Interviewer: A phenylalanine on a target loop meets this nanobody's framework, outside its usual binding loops. The target is a Pyrobaculum protein described as "conserved within P. aerophilum".

Target sequence: MRKYVILLGIGGVGKTTLVYRLAGIVNPPAPTKRPGIYRVFAKGEWYYILDVPGQYVNDIVDTVSRIIHIFFDRALLVYDLTRADTLYALYEIAEKLCLYHKCLSAAEIWVVGNKRDLAARLGVEHKPDLSKLNAQRYVKISAIYDPLERLMELLP

Starting nanobody: DVQLVESGGGLVQPGGSLRLSCAASGFTLSSYSMGWFRQAPGKEREFIGAIDSSDDISFYAVSVKGRFTISRDNSKNTLYLQMNSLRPEDTAVYYCAADRDLFFILTGDGDYWGQGTLVTVSS

In silico complex, binder last:
Amino acid sequence: MRKYVILLGIGGVGKTTLVYRLAGIVNPPAPTKRPGIYRVFAKGEWYYILDVPGQYVNDIVDTVSRIIHIFFDRALLVYDLTRADTLYALYEIAEKLCLYHKCLSAAEIWVVGNKRDLAARLGVEHKPDLSKLNAQRYVKISAIYDPLERLMELLP
Amino acid sequence: DVQLVESGGGLVQPGGSLRLSCAASGFTLSSYSMGWFRQAPGKEREFIGAIDSSDDISFYAVSVKGRFTISRDNSKNTLYLQMNSLRPEDTAVYYCAADRDLFFILTGDGDYWGQGTLVTVSS
Repeated sequence: MRKYVILLGIGGVGKTTLVYRLAGIVNPPAPTKRPGIYRVFAKGEWYYILDVPGQYVNDIVDTVSRIIHIFFDRALLVYDLTRADTLYALYEIAEKLCLYHKCLSAAEIWVVGNKRDLAARLGVEHKPDLSKLNAQRYVKISAIYDPLERLMELLP
Repeated sequence: DVQLVESGGGLVQPGGSLRLSCAASGFTLSSYSMGWFRQAPGKEREFIGAIDSSDDISFYAVSVKGRFTISRDNSKNTLYLQMNSLRPEDTAVYYCAADRDLFFILTGDGDYWGQGTLVTVSS
């Protein structure tokens, strides 16, 4: 049974590193401005991951608004634990989608705080308000250092 | 010249099934991502589903997930849409589309489009 995941987050949060780890990509291509679609085999199932690129909130809102009608089993909203602006960007993305288009709707929405390794070293951690994102779960990770098995728990 | 021609539309009762075909000419279907769209009278064109050039990746609209299935037969250069459990709100003209880039199929910005085939779901 195929499962569908959409990945959101502004630039610098480590979203691309996470995707490449999950997809088994060891020599990643140069960054691109259009979404990547990745097939991942995990937990005995095939997962299709749509990775929405975008440096800024409006880039992401523009892309998502054009595909808001596509079914996803899970949305992963990624921010950097050490940078409050990346968390507030997630709030702004969710708000703009509801205001101007159709609220982000997936069967399940998870918030992912990345760079747990850096957060521990710096002693800085920004915690999300899940209700602002209509999210059911919050998970902290290190996309670089966590074992692949832990990262695969993000997939439904 | 590139051409996509849909066929298989018609009148069907609610709960029924129908299979649409999209015959491609002027290009090799297996080199393209393909999609199905529909447009009901007075409404905007709606994405139904898409399949990539390798047949490994498919996406479906929320409105049809679990009822419609996209497939292709590369030996016949033909794309199919199997529609099950049809409802009156599925009444529309159905179009196939092609693009080398799956994302442009997902957004409805494909390079090539068929002329459409009418599906009417009514008792």

With each chain numbered sequentially, how do they meet?

Designer: Every structure and outcome here is computed, with nothing measured. The binder's framework lies against that residue, target Phe71. CDR2 covers target strand residues Tyr4, Ile37 and Tyr48, while CDR3 reaches target Arg34, Pro35 and the helix bearing Arg66.

Interviewer: Do aspartate in place of binder Phe59 and leucine in place of Phe103 cost any binding?

Designer: Yes, predicted binding falls, and no reliable pose emerges. Phe59 in CDR2 normally nestles among target Tyr4, Ile37, Ile70 and Phe72, while Phe103 in CDR3 meets target Pro35 and Thr63. Burying a charge is probably costly, but this step cannot separate the substitutions.

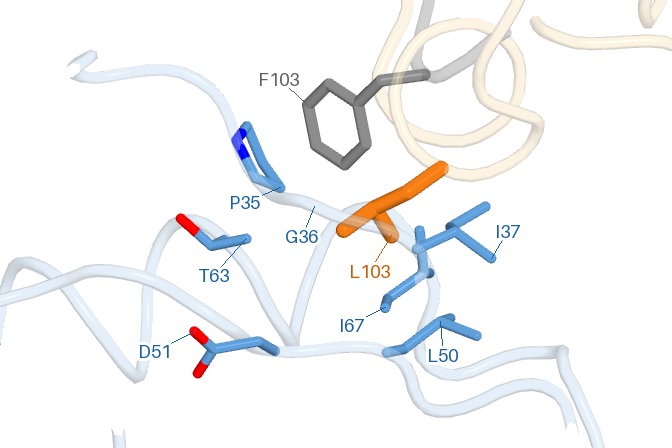
Leucine (orange) in place of binder Phe103 (gray), with target residues including Pro35, Thr63 and Ile67 in blue. The close-ups each come from a single predicted structure, whose polar contacts are dashed; the discussion ignores those that don't recur across predictions.

Interviewer: With glycine in place of Asp56 and threonine in place of Ser58, does the binder gain or lose affinity?

Designer: Neither, as modelled, so the baseline stays. These CDR2 positions lose a salt bridge to target Arg39 and hydrogen bonds to target Arg2 and Tyr48. Binder Asp55 takes over the bridge, perhaps compensating.

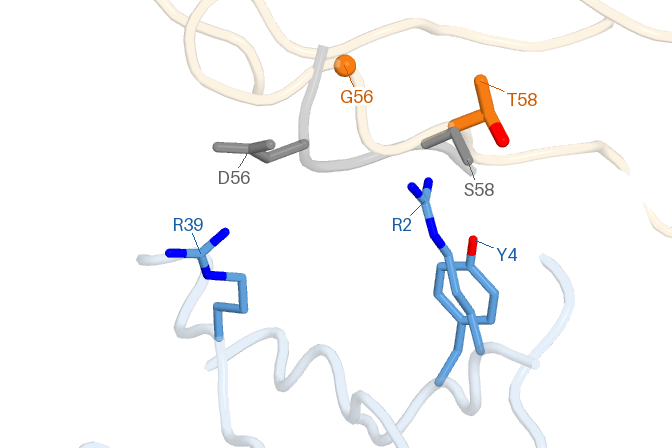
Glycine in place of Asp56 and threonine in place of Ser58, near target Arg2, Tyr4 and Arg39.

Interviewer: Say what isoleucine in place of binder Phe103 does to the interaction.

Designer: Nothing notable in the prediction. Isoleucine gives up target Thr63 but keeps a hydrophobic contact with target Pro35.

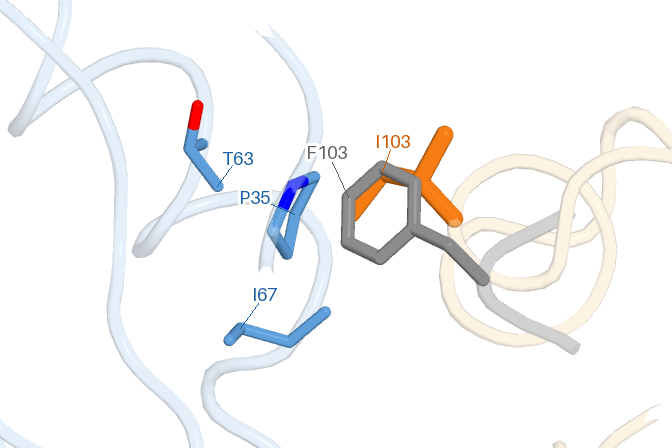
Isoleucine in place of Phe103, near target Pro35, Thr63 and Ile67.

Interviewer: Would tyrosine in place of binder Phe59, with proline in place of Asp101, mature affinity?

Designer: No, predicted affinity erodes and the pose becomes uncertain. A hydroxyl may suit Phe59's hydrophobic surroundings poorly, and proline cannot reproduce Asp101's salt bridge from CDR3 to target Arg34. Either could be responsible.

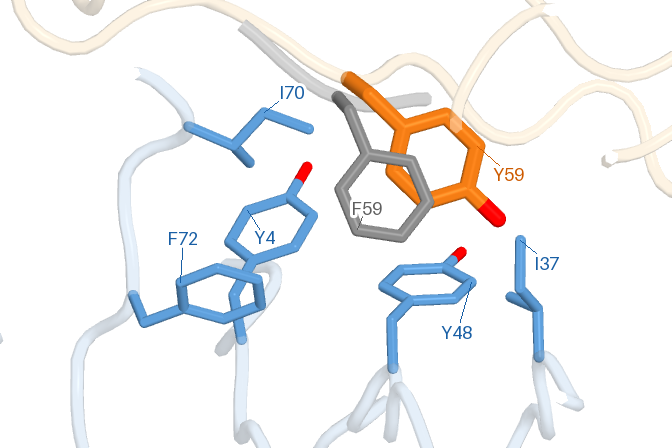
Tyrosine in place of Phe59, overlaid on the earlier pose among target Tyr4, Ile37, Ile70 and Phe72.

Interviewer: Is asparagine in place of binder Phe104 neutral?

Designer: No, it is predicted to help, and it joins the baseline. Neither residue steadily touches the target. Binder Phe103 gains target Ile67, while CDR2 loses some contact with target Arg2 and Arg39. CDR3 may settle differently, but the contacts give no clear explanation.

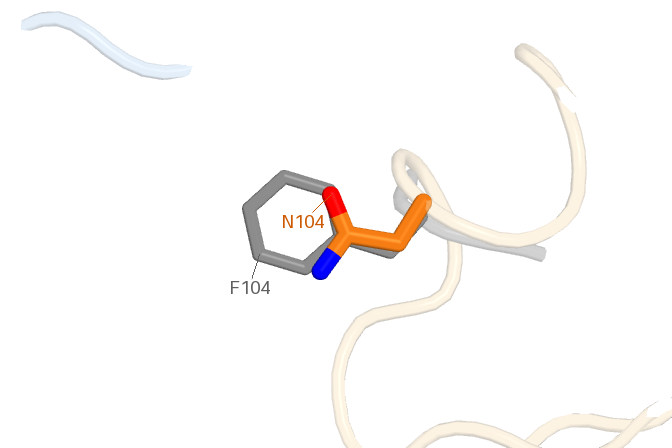
Asparagine in place of Phe104, with no target residue close enough to draw.

Interviewer: Does leucine in place of binder Phe103, by itself, cost us anything?

Designer: Yes, computed binding drops. Leucine keeps target Pro35 but trades the helix residues Thr63 and Ile67 for target Gly36 and Ile37. Binder Asp56 also loses its backbone hydrogen bond to target Tyr48, which may contribute.

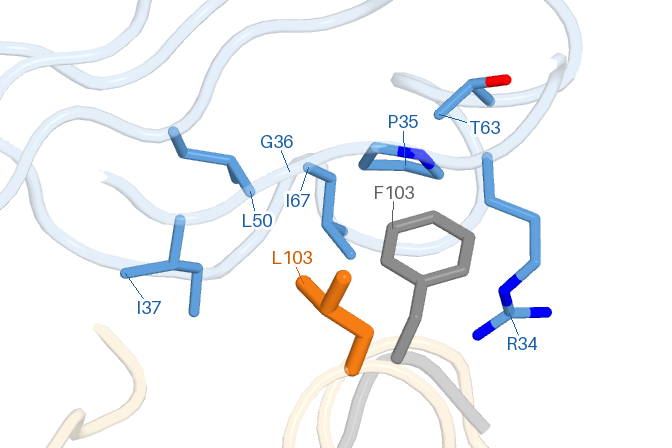
Leucine in place of Phe103, near target Pro35, Gly36, Ile37, Thr63 and Ile67.

Interviewer: Does tyrosine in place of binder Ile57 gain or lose affinity against the baseline?

Designer: It loses predicted affinity. This CDR2 side chain keeps target Tyr48 but shifts from target Ile37 to Arg39. The ring may displace binder Asp56, which loses its bond to target Tyr48 and cedes the Arg39 salt bridge to binder Asp55.

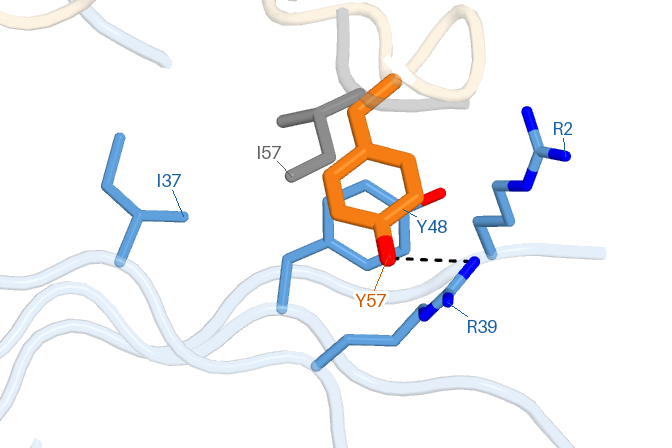
Tyrosine in place of Ile57, near target Ile37, Arg39 and Tyr48.

Interviewer: What do serine in place of binder Phe103 and leucine in place of Thr107 do to the interaction?

Designer: They tighten it in the prediction, and both carry forward. Serine keeps target Pro35 while leaving the helix. Leucine retains threonine's contact with target Arg66 and also reaches Pro35. Hydrophobic packing seems to shift along CDR3, though this step alone credits neither substitution.

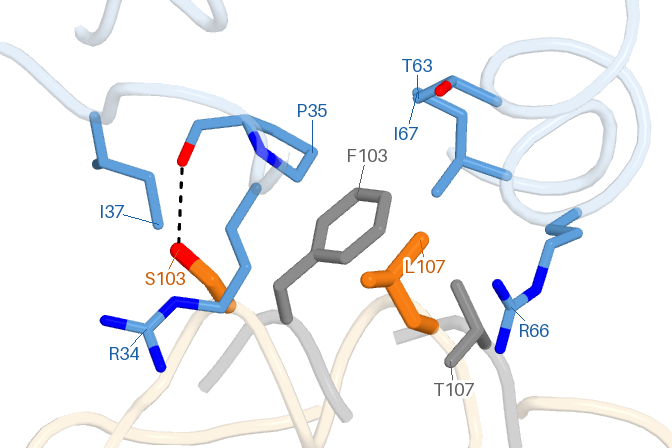
Serine in place of Phe103 and leucine in place of Thr107, near target Pro35, Thr63, Arg66 and Ile67.

Interviewer: Would tyrosine in place of binder Ser58 count as affinity maturation?

Designer: No, modelled affinity stays flat. The ring rests against target Arg2, replacing a hydrogen bond that serine makes in some predictions. The backbone bond to target Tyr4 persists.

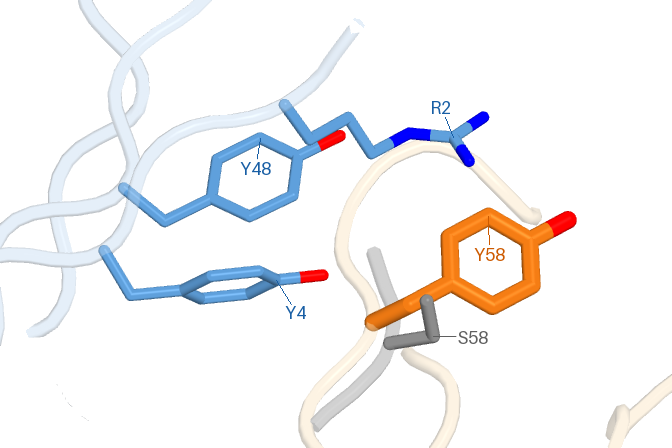
Tyrosine in place of Ser58, near target Arg2, Tyr4 and Tyr48.

Interviewer: Is leucine in place of binder Ser58 neutral for binding?

Designer: Yes, as computed, and serine stays. The bond to target Arg2 goes, but the one to target Tyr4 survives again, suggesting that the backbone matters most here.

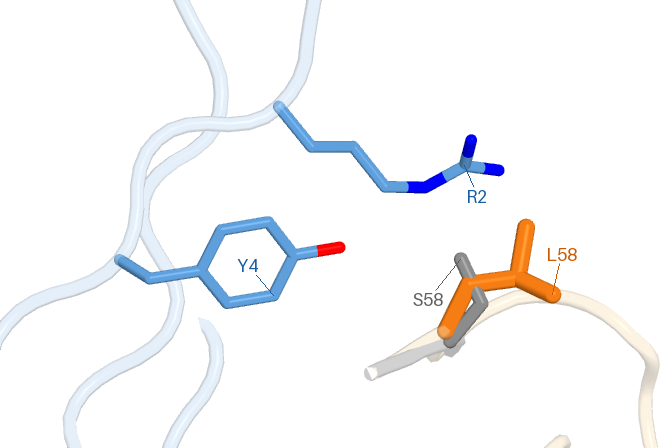
Leucine in place of Ser58, near target Arg2 and Tyr4.

Interviewer: Is there a cost to glutamine in place of binder Asp101?

Designer: No, predicted binding holds. Glutamine only grazes target Arg34, where aspartate forms a salt bridge. That bridge may add little, as is common when water competes for the charges.

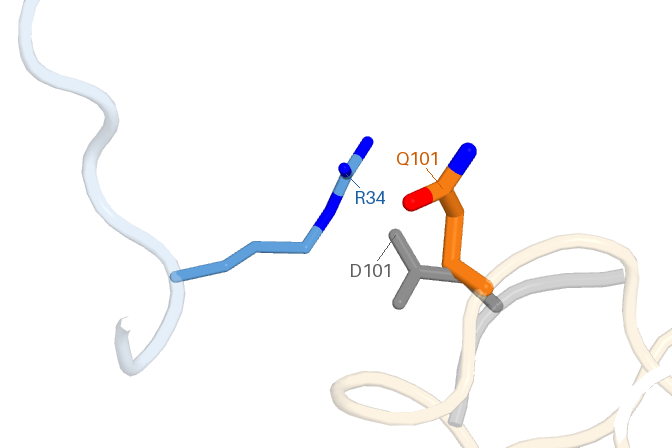
Glutamine in place of Asp101, near target Arg34.

Interviewer: With threonine back in place of binder Leu107, is affinity gained or lost?

Designer: It is lost, by prediction. Threonine touches target Arg66 but no longer reaches Pro35. This step isolates position 107 and suggests that leucine's longer hydrophobic side chain contributes, at least alongside binder Ser103.

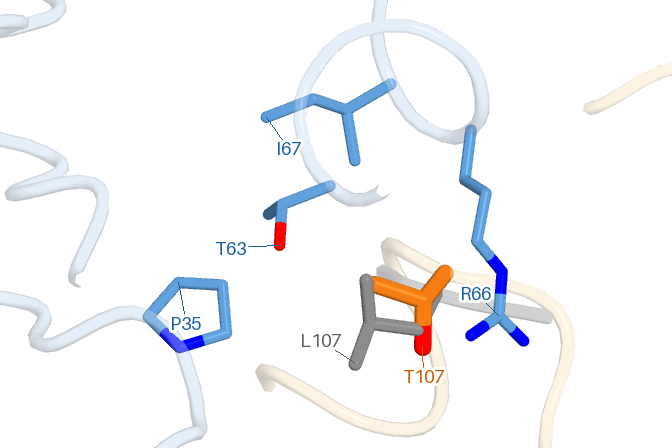
Threonine in place of Leu107, near target Pro35 and Arg66.

Interviewer: Say what serine in place of binder Ile57 does.

Designer: The modelled interaction holds, leaving the baseline unchanged. Both this position and binder Phe59 lose target Ile37. New polar contacts may compensate: serine and binder Asp55 engage target Arg2, while binder Asp52 and Asp55 hydrogen-bond to target Tyr48.

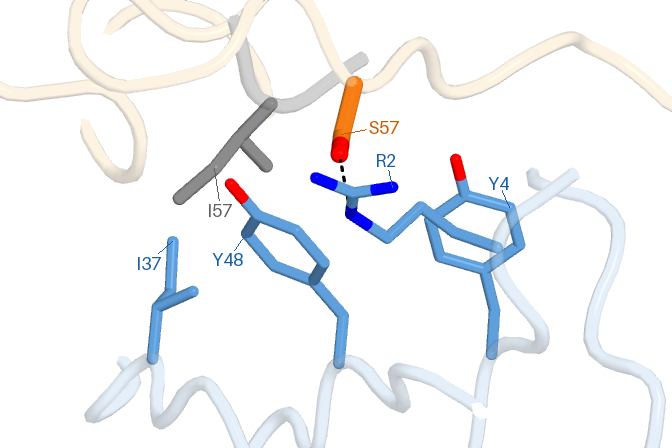
Serine in place of Ile57, near target Arg2, Ile37 and Tyr48.

Interviewer: Would glycine in place of binder Asp55 be affinity-maturing?

Designer: Yes, predicted affinity improves, and glycine enters the baseline. Neither residue makes lasting target contact, but binder Phe59 now also meets target Tyr48. Glycine's backbone freedom may let CDR2 sit more snugly.

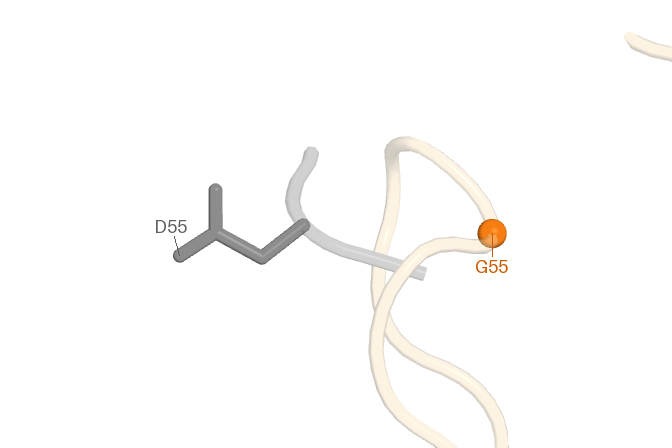
Glycine in place of Asp55, with the old binder overlaid on the new pose and no target residue close enough to draw.

Interviewer: Is glycine in place of binder Ser30 a neutral substitution?

Designer: Yes, in the prediction, so serine remains. This CDR1 position has no stable target contact either way. Binder Phe59 loses a contact with target Leu50 at no evident cost.

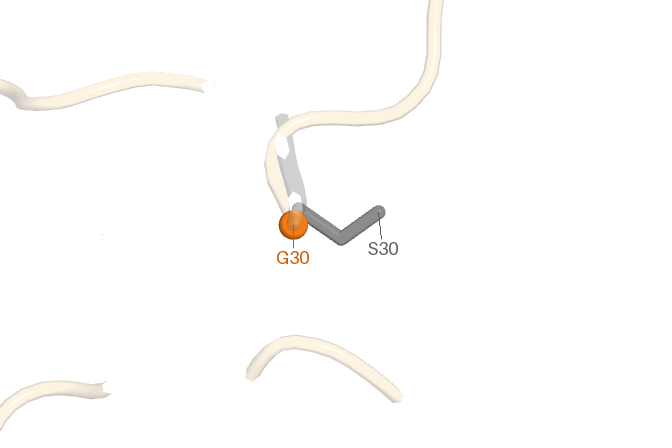
Glycine in place of Ser30, with no target residue close enough to draw.

Interviewer: Does isoleucine in place of binder Ser103 cost any binding?

Designer: Yes, binding is expected to weaken. In this baseline, serine touches target Pro35 and hydrogen-bonds to target Arg34. Isoleucine trades Arg34 for target Ile37, although binder Asn104 picks up a bond to that arginine. CDR2 also loses packing against target Arg39, Tyr48 and Leu50, suggesting that the bulk unsettles the wider fit.

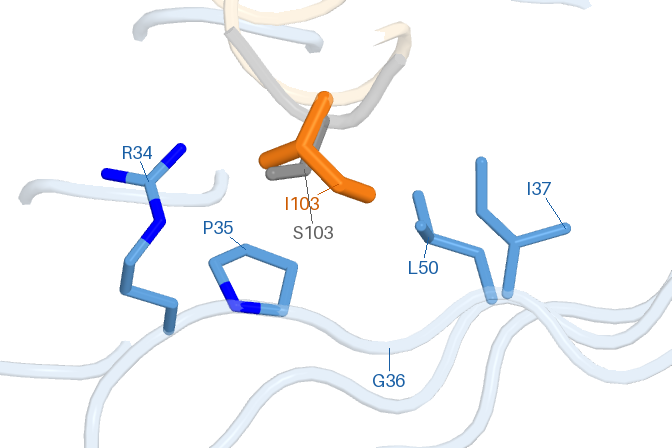
Isoleucine in place of Ser103, near target Arg34, Pro35 and Ile37.

Interviewer: Does tryptophan in place of binder Ser103 gain or lose affinity?

Designer: It loses computed affinity. The ring reaches target Leu50, Thr63 and Ile67 but gives up Arg34. Binder Phe59, Leu106 and Leu107 lose target Leu50, Ile37 and Pro35 respectively, so tryptophan probably crowds its neighbours.

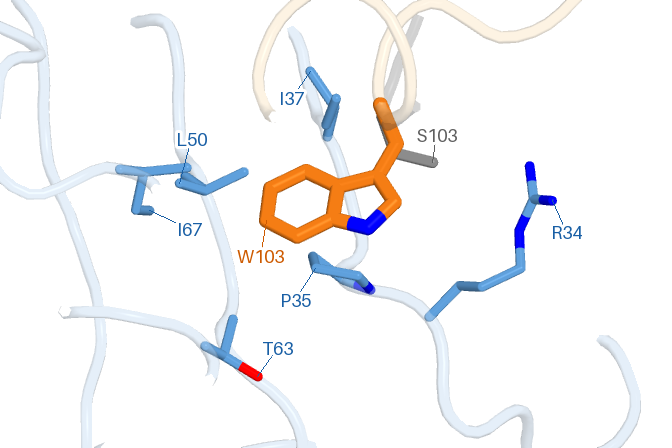
Tryptophan in place of Ser103, near target Pro35, Leu50, Thr63 and Ile67.

Interviewer: Which design comes out best overall?

Designer: The one with glycine in place of Asp55, serine in place of Phe103, asparagine in place of Phe104 and leucine in place of Thr107. It is predicted to bind far better than the start, with a confidently modelled interface.

Final sequence: DVQLVESGGGLVQPGGSLRLSCAASGFTLSSYSMGWFRQAPGKEREFIGAIDSSGDISFYAVSVKGRFTISRDNSKNTLYLQMNSLRPEDTAVYYCAADRDLSNILLGDGDYWGQGTLVTVSS

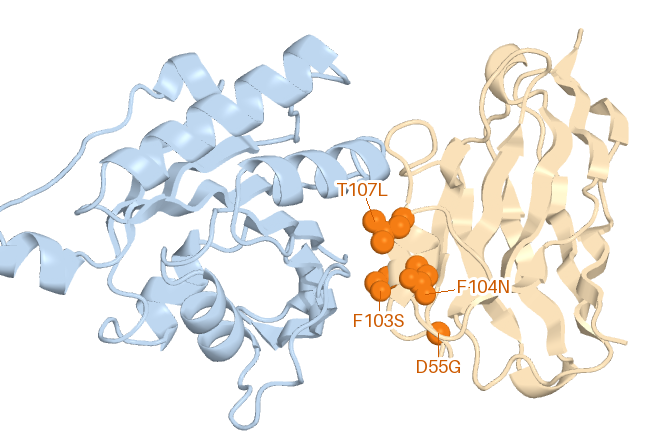
The final complex, with the target pale blue, the binder pale orange and side chains that differ from the start as orange spheres.

Interviewer: What does this target want from a binder?

Designer: The predictions favor a hydrophobic core, with binder Ile57, Phe59, Leu102 and Leu106 around target Ile37, and binder Leu107 spanning target Pro35 and Arg66. Framework Tyr60 and Val62 pair backbones with target Phe71 and His69.

With binder Leu107 present, they favor a small, polar serine at 103, and binder Gly55 and Asn104 seem to help indirectly. Binder Asp56, Asp101 and Asp109 pair with target Arg39, Arg34 and Arg66, though the first two aspartates appear replaceable, as does binder Ser58.

They disfavor tyrosine at binder position 57, threonine at 107, and isoleucine or tryptophan at 103 alongside Leu107. Leucine at 103 also fares worse than phenylalanine. Keeping binder Phe59 looks prudent, although the evidence against more polar replacements comes only from paired substitutions.